# Editing a nanobody against POP5

The target is ribonuclease P/MRP protein subunit POP5 from Hypocreales, possibly a single domain of it: MVRIKERYLLVNIVYPPEATSRASSKVPDLVVHRQPTIERLTPQALLKAIRTEAALLFGDYGAGALEGHLTVKYLSLATSTFILRCSRAHYQILWASLTFMDRVPVKDGRPCIFRVVRRSLI

The starting binder is a 122-residue nanobody: QVQLQESGGGLVQAGGSLRLSCAASGTTSGIKMMGWYRQAPGKERELVAGINSRGDPLYADSVKGRFTISRDNAKNTVYLQMNSLKPEDTAVYYCAVIQRLSSYWDDDYKYWGQGTQVTVSS

Modelled complex:
Amino acid sequence: MVRIKERYLLVNIVYPPEATSRASSKVPDLVVHRQPTIERLTPQALLKAIRTEAALLFGDYGAGALEGHLTVKYLSLATSTFILRCSRAHYQILWASLTFMDRVPVKDGRPCIFRVVRRSLI
Amino acid sequence: QVQLQESGGGLVQAGGSLRLSCAASGTTSGIKMMGWYRQAPGKERELVAGINSRGDPLYADSVKGRFTISRDNAKNTVYLQMNSLKPEDTAVYYCAVIQRLSSYWDDDYKYWGQGTQVTVSS
Repeated sequence: MVRIKERYLLVNIVYPPEATSRASSKVPDLVVHRQPTIERLTPQALLKAIRTEAALLFGDYGAGALEGHLTVKYLSLATSTFILRCSRAHYQILWASLTFMDRVPVKDGRPCIFRVVRRSLI
Repeated sequence: QVQLQESGGGLVQAGGSLRLSCAASGTTSGIKMMGWYRQAPGKERELVAGINSRGDPLYADSVKGRFTISRDNAKNTVYLQMNSLKPEDTAVYYCAVIQRLSSYWDDDYKYWGQGTQVTVSS
């Protein structure tokens, strides 16, 4: 029997303020960074995107490593927050994939950052 | 199309240092990731380090604390500073670039350099 230690990742979707702080506009950057996710992101789309990135980074091994063990435990578009569960053996692949994803994974999704807020076992 | 020019490999004693460089040319807009992979004889090609367009680095556990990746976006060049080299680091090192081809999140393409040999003698 393979008893798998699991990792839980709390992930924030952060919208960078690169073009929103114009020199003549003084809107606080915190307001821009805390935006909800307006795109219709589903758990299924999120999982597909993560596996696609893993395949780009690690080839077929990376995509296969995330099949069957990666699940979305929570997704809130209002708070731009989601929780992933994965096996300990594959958490590096997952984290790498999130680091290099740069868009909400839907048609015409906004540029964004997937920031892992480190909640590995709890 | 992206062309990659690698340099900086060679033979070095254990404990020594090398710096790899890789310059991207051609159609270089939309590069979201630059990085380094390595392949030792009889082994699969593995990700060593990558850096996204924001400058966030990622390292394989085997090289953390010894290798440093950096990126010059103006020159479309990625660097890998390799310190405290071990015989286990002996491999062909490949530069890799992932380029976003359109606004679709799943329309990325990966380019490879020709590889440069790094040999670490004991």

The site spans helical target residues, including E53, L56, L57, F58 and F100, and a loop running from M101 to G109. Numbering is sequential along each chain, with no antibody scheme. Every structure and binding effect here is computed, not measured. Each mutant is compared with the parent, the best design up to that point.

## 1. I98→N and K110→D

What happens when the binder's CDR3 takes I98→N and K110→D together?

Predicted binding is weaker, so the parent stays. Binder K110 hydrogen-bonds to the backbone of target L56, which aspartate only grazes. Binder N98 packs against L56 more than isoleucine does, but binder K32 and D61 lose their hydrogen bonds to the target. Neither edit can be blamed individually.

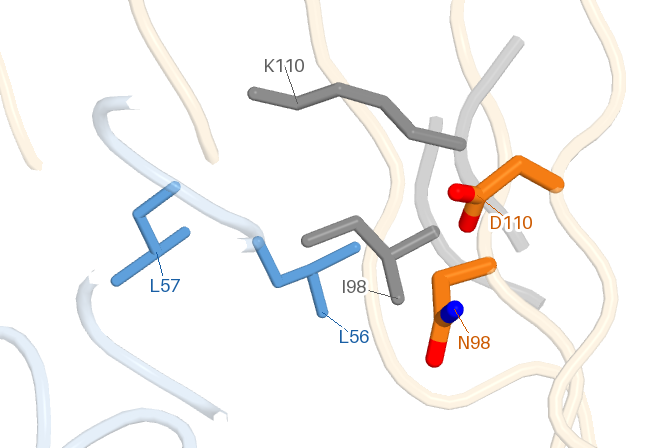
Binder edits I98→N and K110→D beside target L56 and L57, with old side chains gray, new ones orange and target residues blue. In every panel, a dashed line is a polar contact in that particular model; the discussion ignores those that don't recur across predictions.

## 2. G50→E and R100→H

How does the binder fare with G50→E in CDR2 and R100→H in CDR3?

Predicted binding is far weaker, and the pair is dropped. In the parent, binder G50 lies at the edge of target F100, and binder R100 forms a salt bridge with target D102. The mutant cannot be placed reliably on the target. A charge beside an aromatic ring or the loss of the bridge could each be responsible.

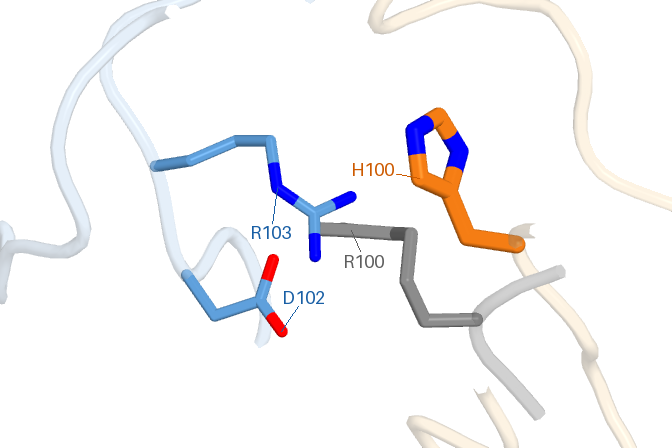
Binder edit R100→H with target D102 and R103.

## 3. Y104→V

What does Y104→V do in the binder's CDR3?

Predicted binding hardly changes, and tyrosine stays. Its ring rests against target K107, whereas valine makes no lasting contact, so this packing appears to contribute little.

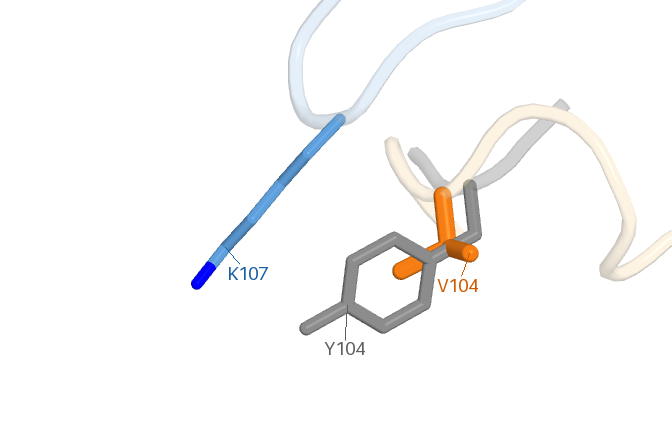
Binder edit Y104→V with target K107.

## 4. S103→R

What about S103→R, one position earlier in the binder?

The edit is computed to be favorable, and this mutant becomes the parent. Serine hydrogen-bonds to target D108. Arginine packs against that aspartate and forms a salt bridge with it, while their backbones share a hydrogen bond. The longer side chain may simply fit this loop better.

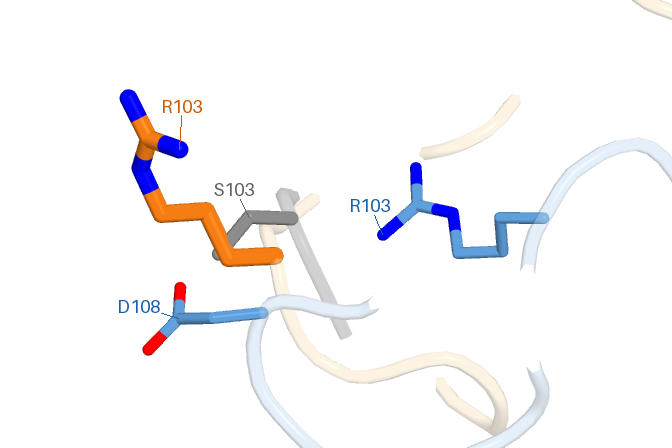
Binder edit S103→R with target R103 and D108.

## 5. R103→K

How does R103→K compare at the same binder position?

Predicted binding is about the same, so arginine remains. Lysine still packs against target D108 but lacks the salt bridge and backbone hydrogen bond. Those interactions therefore seem dispensable.

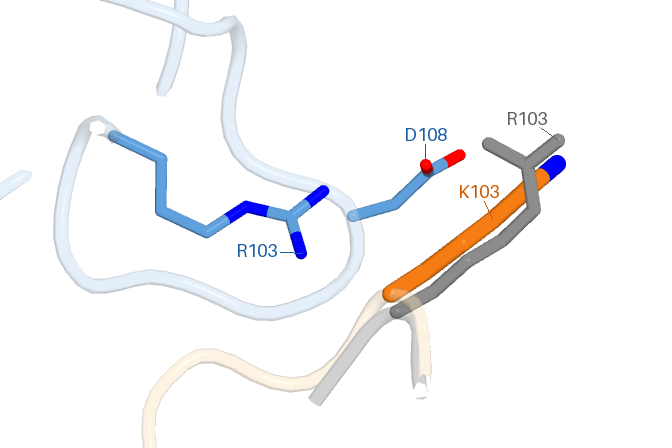
Binder edit R103→K with target R103 and D108.

## 6. K32→R and P57→I

What follows from K32→R in the binder's CDR1 with P57→I in CDR2?

Predicted binding is stronger, and both edits carry forward. Binder R32 keeps lysine's salt bridge to target E53 and trades packing on target D102 for a hydrogen bond to the backbone of target F100. Binder position 57 makes no steady contact before or after. Binder M33, D56 and L58 gain packing on target L57, T99 and F58, respectively, while binder N52 loses its hydrogen bond to T99. The credit belongs to the pair.

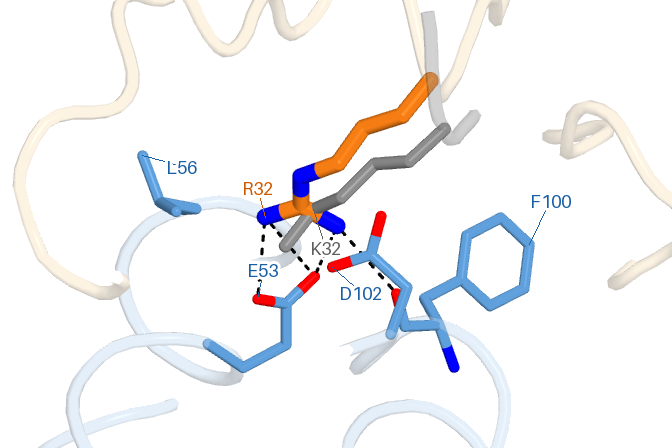
Binder edit K32→R with target E53, L56, F100 and D102.

## 7. R32→Q

What is the effect of R32→Q alone in the binder's CDR1?

The change is computed to be unfavorable, and arginine is kept. Glutamine loses the salt bridge to target E53 and the hydrogen bond to target F100, and merely brushes target D102. Binder R100 now pairs with E53, apparently without making up the loss. This acidic patch probably favors a positive charge at binder position 32.

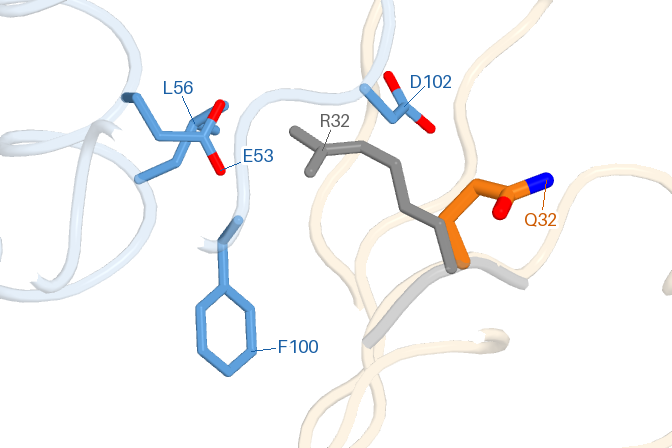
Binder edit R32→Q with target E53, L56, F100 and D102.

## 8. D106→G

What does D106→G change in the binder's CDR3?

Predicted binding holds level, and the parent stands. Neither residue has a persistent contact with the target. Binder W105 loses its hydrogen bond to the backbone of target P105, at no evident cost.

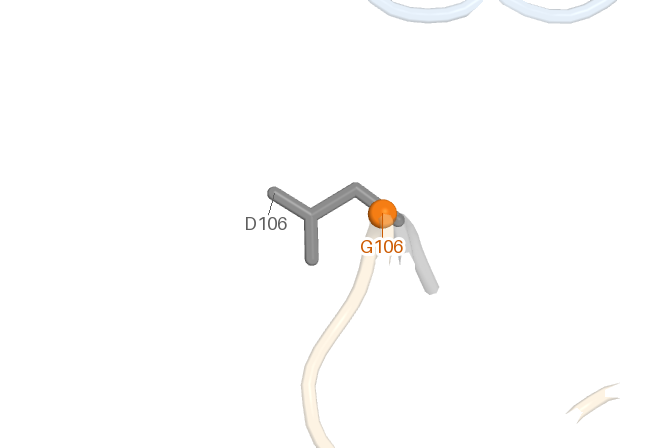
Binder edit D106→G, with no target residue near enough to draw.

## 9. D56→W

How does the binder's CDR2 respond to D56→W?

The edit is computed to be roughly neutral and is not kept. Aspartate and tryptophan both lie against target T99. The large ring finds no further partner, which may explain why its bulk adds nothing.

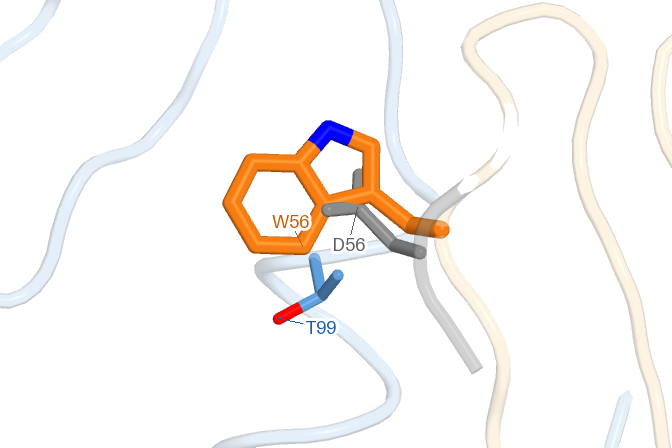
Binder edit D56→W with target T99.

## 10. R32→K and Y104→S

What if the binder combines R32→K in CDR1 with Y104→S in CDR3?

Predicted binding is little altered, so neither edit carries forward. Binder K32 preserves the salt bridge to target E53 but not the hydrogen bond to target F100, and binder S104 gives up the packing on target K107. Unless the edits offset each other, charge seems to matter more at position 32 than that hydrogen bond.

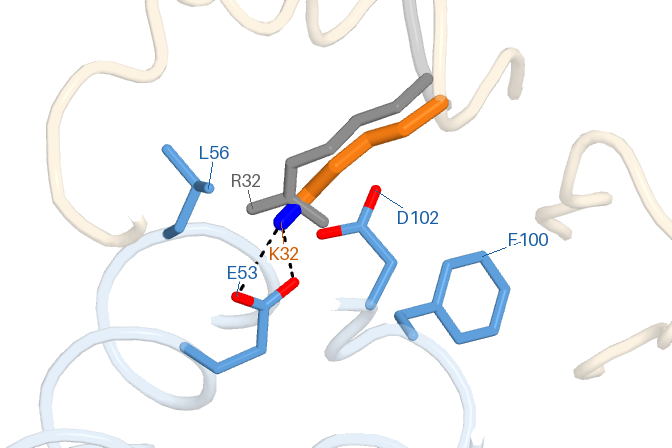
Binder edit R32→K with target E53, L56, F100 and D102.

## 11. R103→E

What comes of reversing a charge in the binder's CDR3 with R103→E?

Predicted binding stays about level, and the parent keeps arginine. The salt bridge with target D108 gives way to like charges in close proximity, and the contacts do not explain why this is tolerated. Since arginine, lysine and glutamate fare alike, their advantage over serine may lie in length rather than charge.

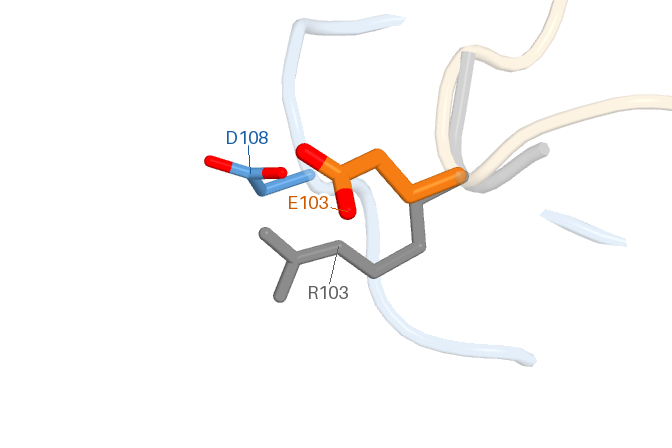
Binder edit R103→E with target D108.

## 12. G50→Y

What does G50→Y do in the binder's CDR2?

Predicted binding weakens, and glycine stays. Glycine scarcely reaches target F100, whereas tyrosine packs against both F100 and target L57. Other contacts appear too, including a salt bridge from binder R32 to target D102, so the contacts do not explain the decline. The ring may crowd a tight space, which would also fit the earlier mutant carrying glutamate here.

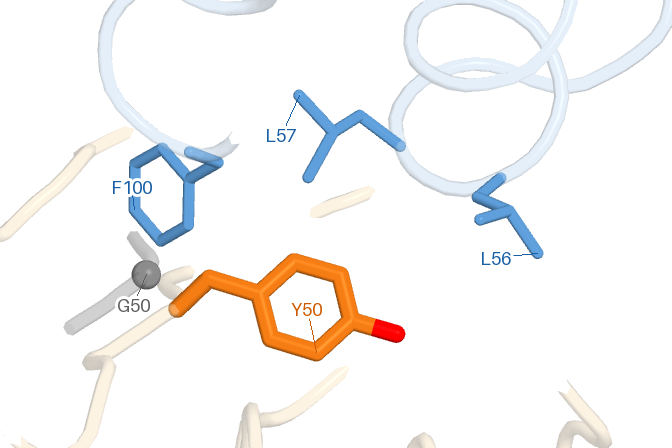
Binder edit G50→Y with target L56, L57 and F100.

## 13. R32→K and R103→S

What happens when R32→K and R103→S restore the binder's starting residues at these positions?

Together they are computed to be unfavorable, and the parent is unchanged. Binder K32 still pairs with target E53 but loses the hydrogen bond to target F100. Binder S103 has a hydrogen bond to target D108 in place of the salt bridge. Because lysine is tolerated in mutant 10, serine is the likelier cause, though this pair cannot settle it.

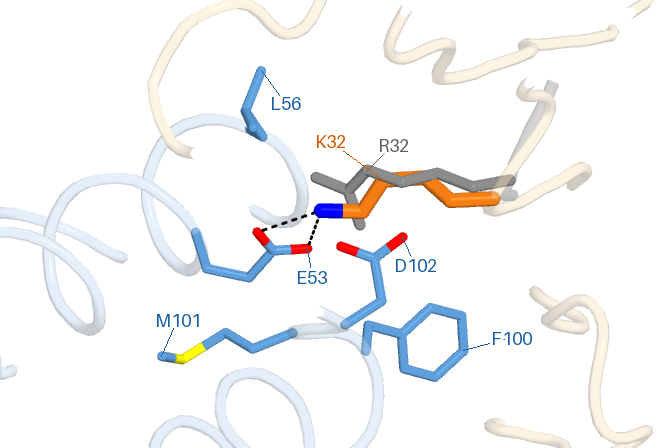
Binder edit R32→K with target E53, L56, F100, M101 and D102.

## 14. D108→N

How does D108→N in the binder's CDR3 play out?

Predicted binding is stronger, making this mutant the parent. The binder's aspartate sits near target E53, another negative charge. Asparagine is similar in size but neutral, and packs against target L56. Binder R32 also gains a salt bridge to target D102. Relief of repulsion and closer packing plausibly account for the gain.

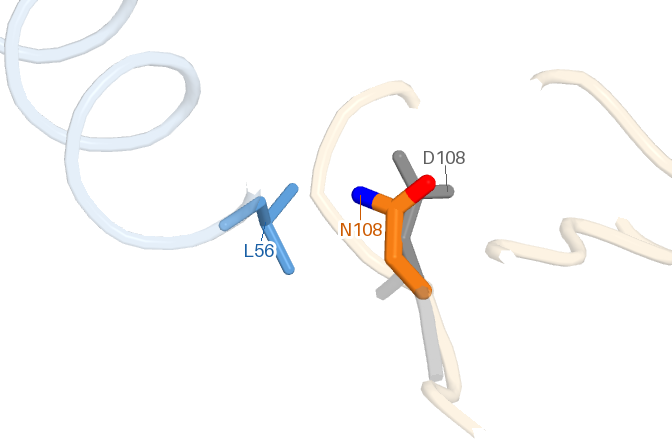
Binder edit D108→N with target L56.

## 15. R32→Q and N108→G

How do R32→Q in the binder's CDR1 and N108→G in CDR3 fare together?

The mutant has weaker predicted binding and is set aside. Binder Q32 still packs against target D102 but loses the salt bridges to target E53 and D102 and the hydrogen bond to target F100. Binder G108 makes only glancing contact with target L56, where asparagine packs. R32→Q is already unfavorable alone in mutant 7, so glycine's share is unknown.

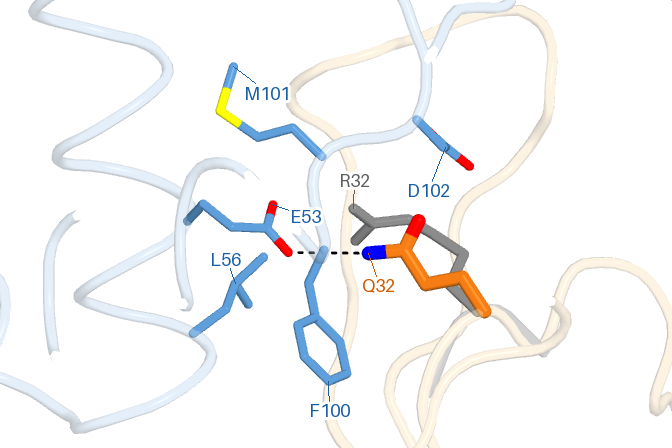
Binder edit R32→Q with target E53, L56, F100, M101 and D102.

## 16. Y104→H

What does Y104→H bring to the binder's CDR3?

The computed effect on binding is negligible, and tyrosine remains. In this parent it only skims target K107 and D108, and histidine makes no stable contact. As with valine and serine, there seems little to lose here.

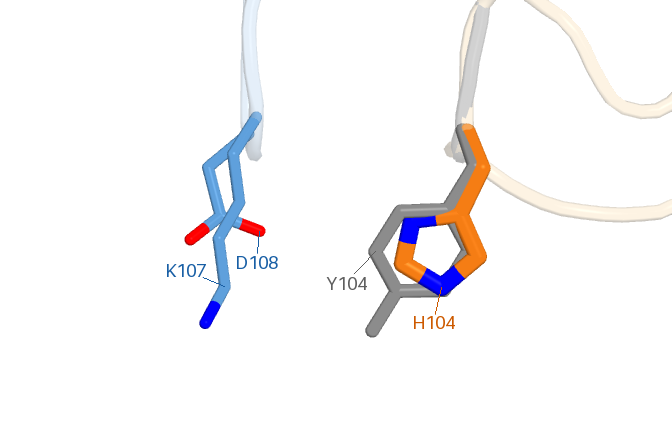
Binder edit Y104→H with target K107 and D108.

## The resulting design

The best design is mutant 14, which carries K32→R, P57→I, S103→R and D108→N. Its predicted binding is far stronger than the starting binder's, and its interface is modelled with confidence.

Its sequence is: QVQLQESGGGLVQAGGSLRLSCAASGTTSGIRMMGWYRQAPGKERELVAGINSRGDILYADSVKGRFTISRDNAKNTVYLQMNSLKPEDTAVYYCAVIQRLSRYWDDNYKYWGQGTQVTVSS

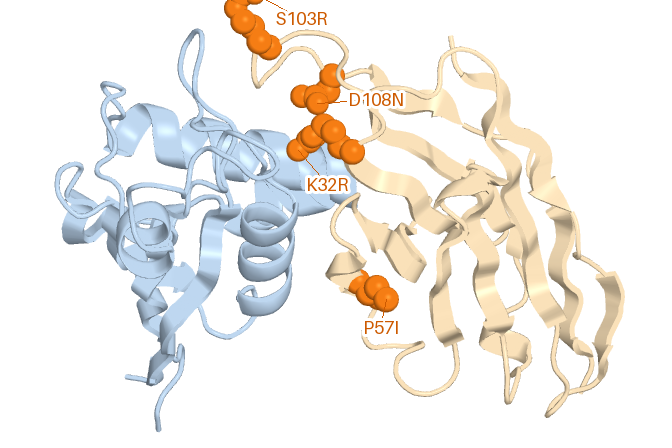
The whole final complex, with the target pale blue, the binder pale orange and side chains that differ from the start as orange spheres.

## What this target wants from a binder

The predictions favor a positive side chain at binder position 32, facing target E53 and D102, and neutral asparagine over aspartate at binder position 108, beside target L56. At binder position 103, long side chains of either charge do better than serine appears to. Binder I57 comes only as part of a favorable pair, while binder positions 56, 104 and 106 tolerate the changes tried.

In the modelled interface, binder M33, Y37, L47 and L58 cover the hydrophobic surface of target L57, F58 and F100, and binder W105 packs against target A49, T52, P105 and V106. These binder residues are never edited, so their importance is inferred from structure alone. Binder I98 and K110 engage target L56, and binder R100 pairs with target D102. All three are changed only in unfavorable pairs, so keeping them is the cautious choice.

The predictions argue against removing the charge at binder position 32, placing an acid at binder position 108, or replacing binder G50 with a large side chain, even one that adds contacts.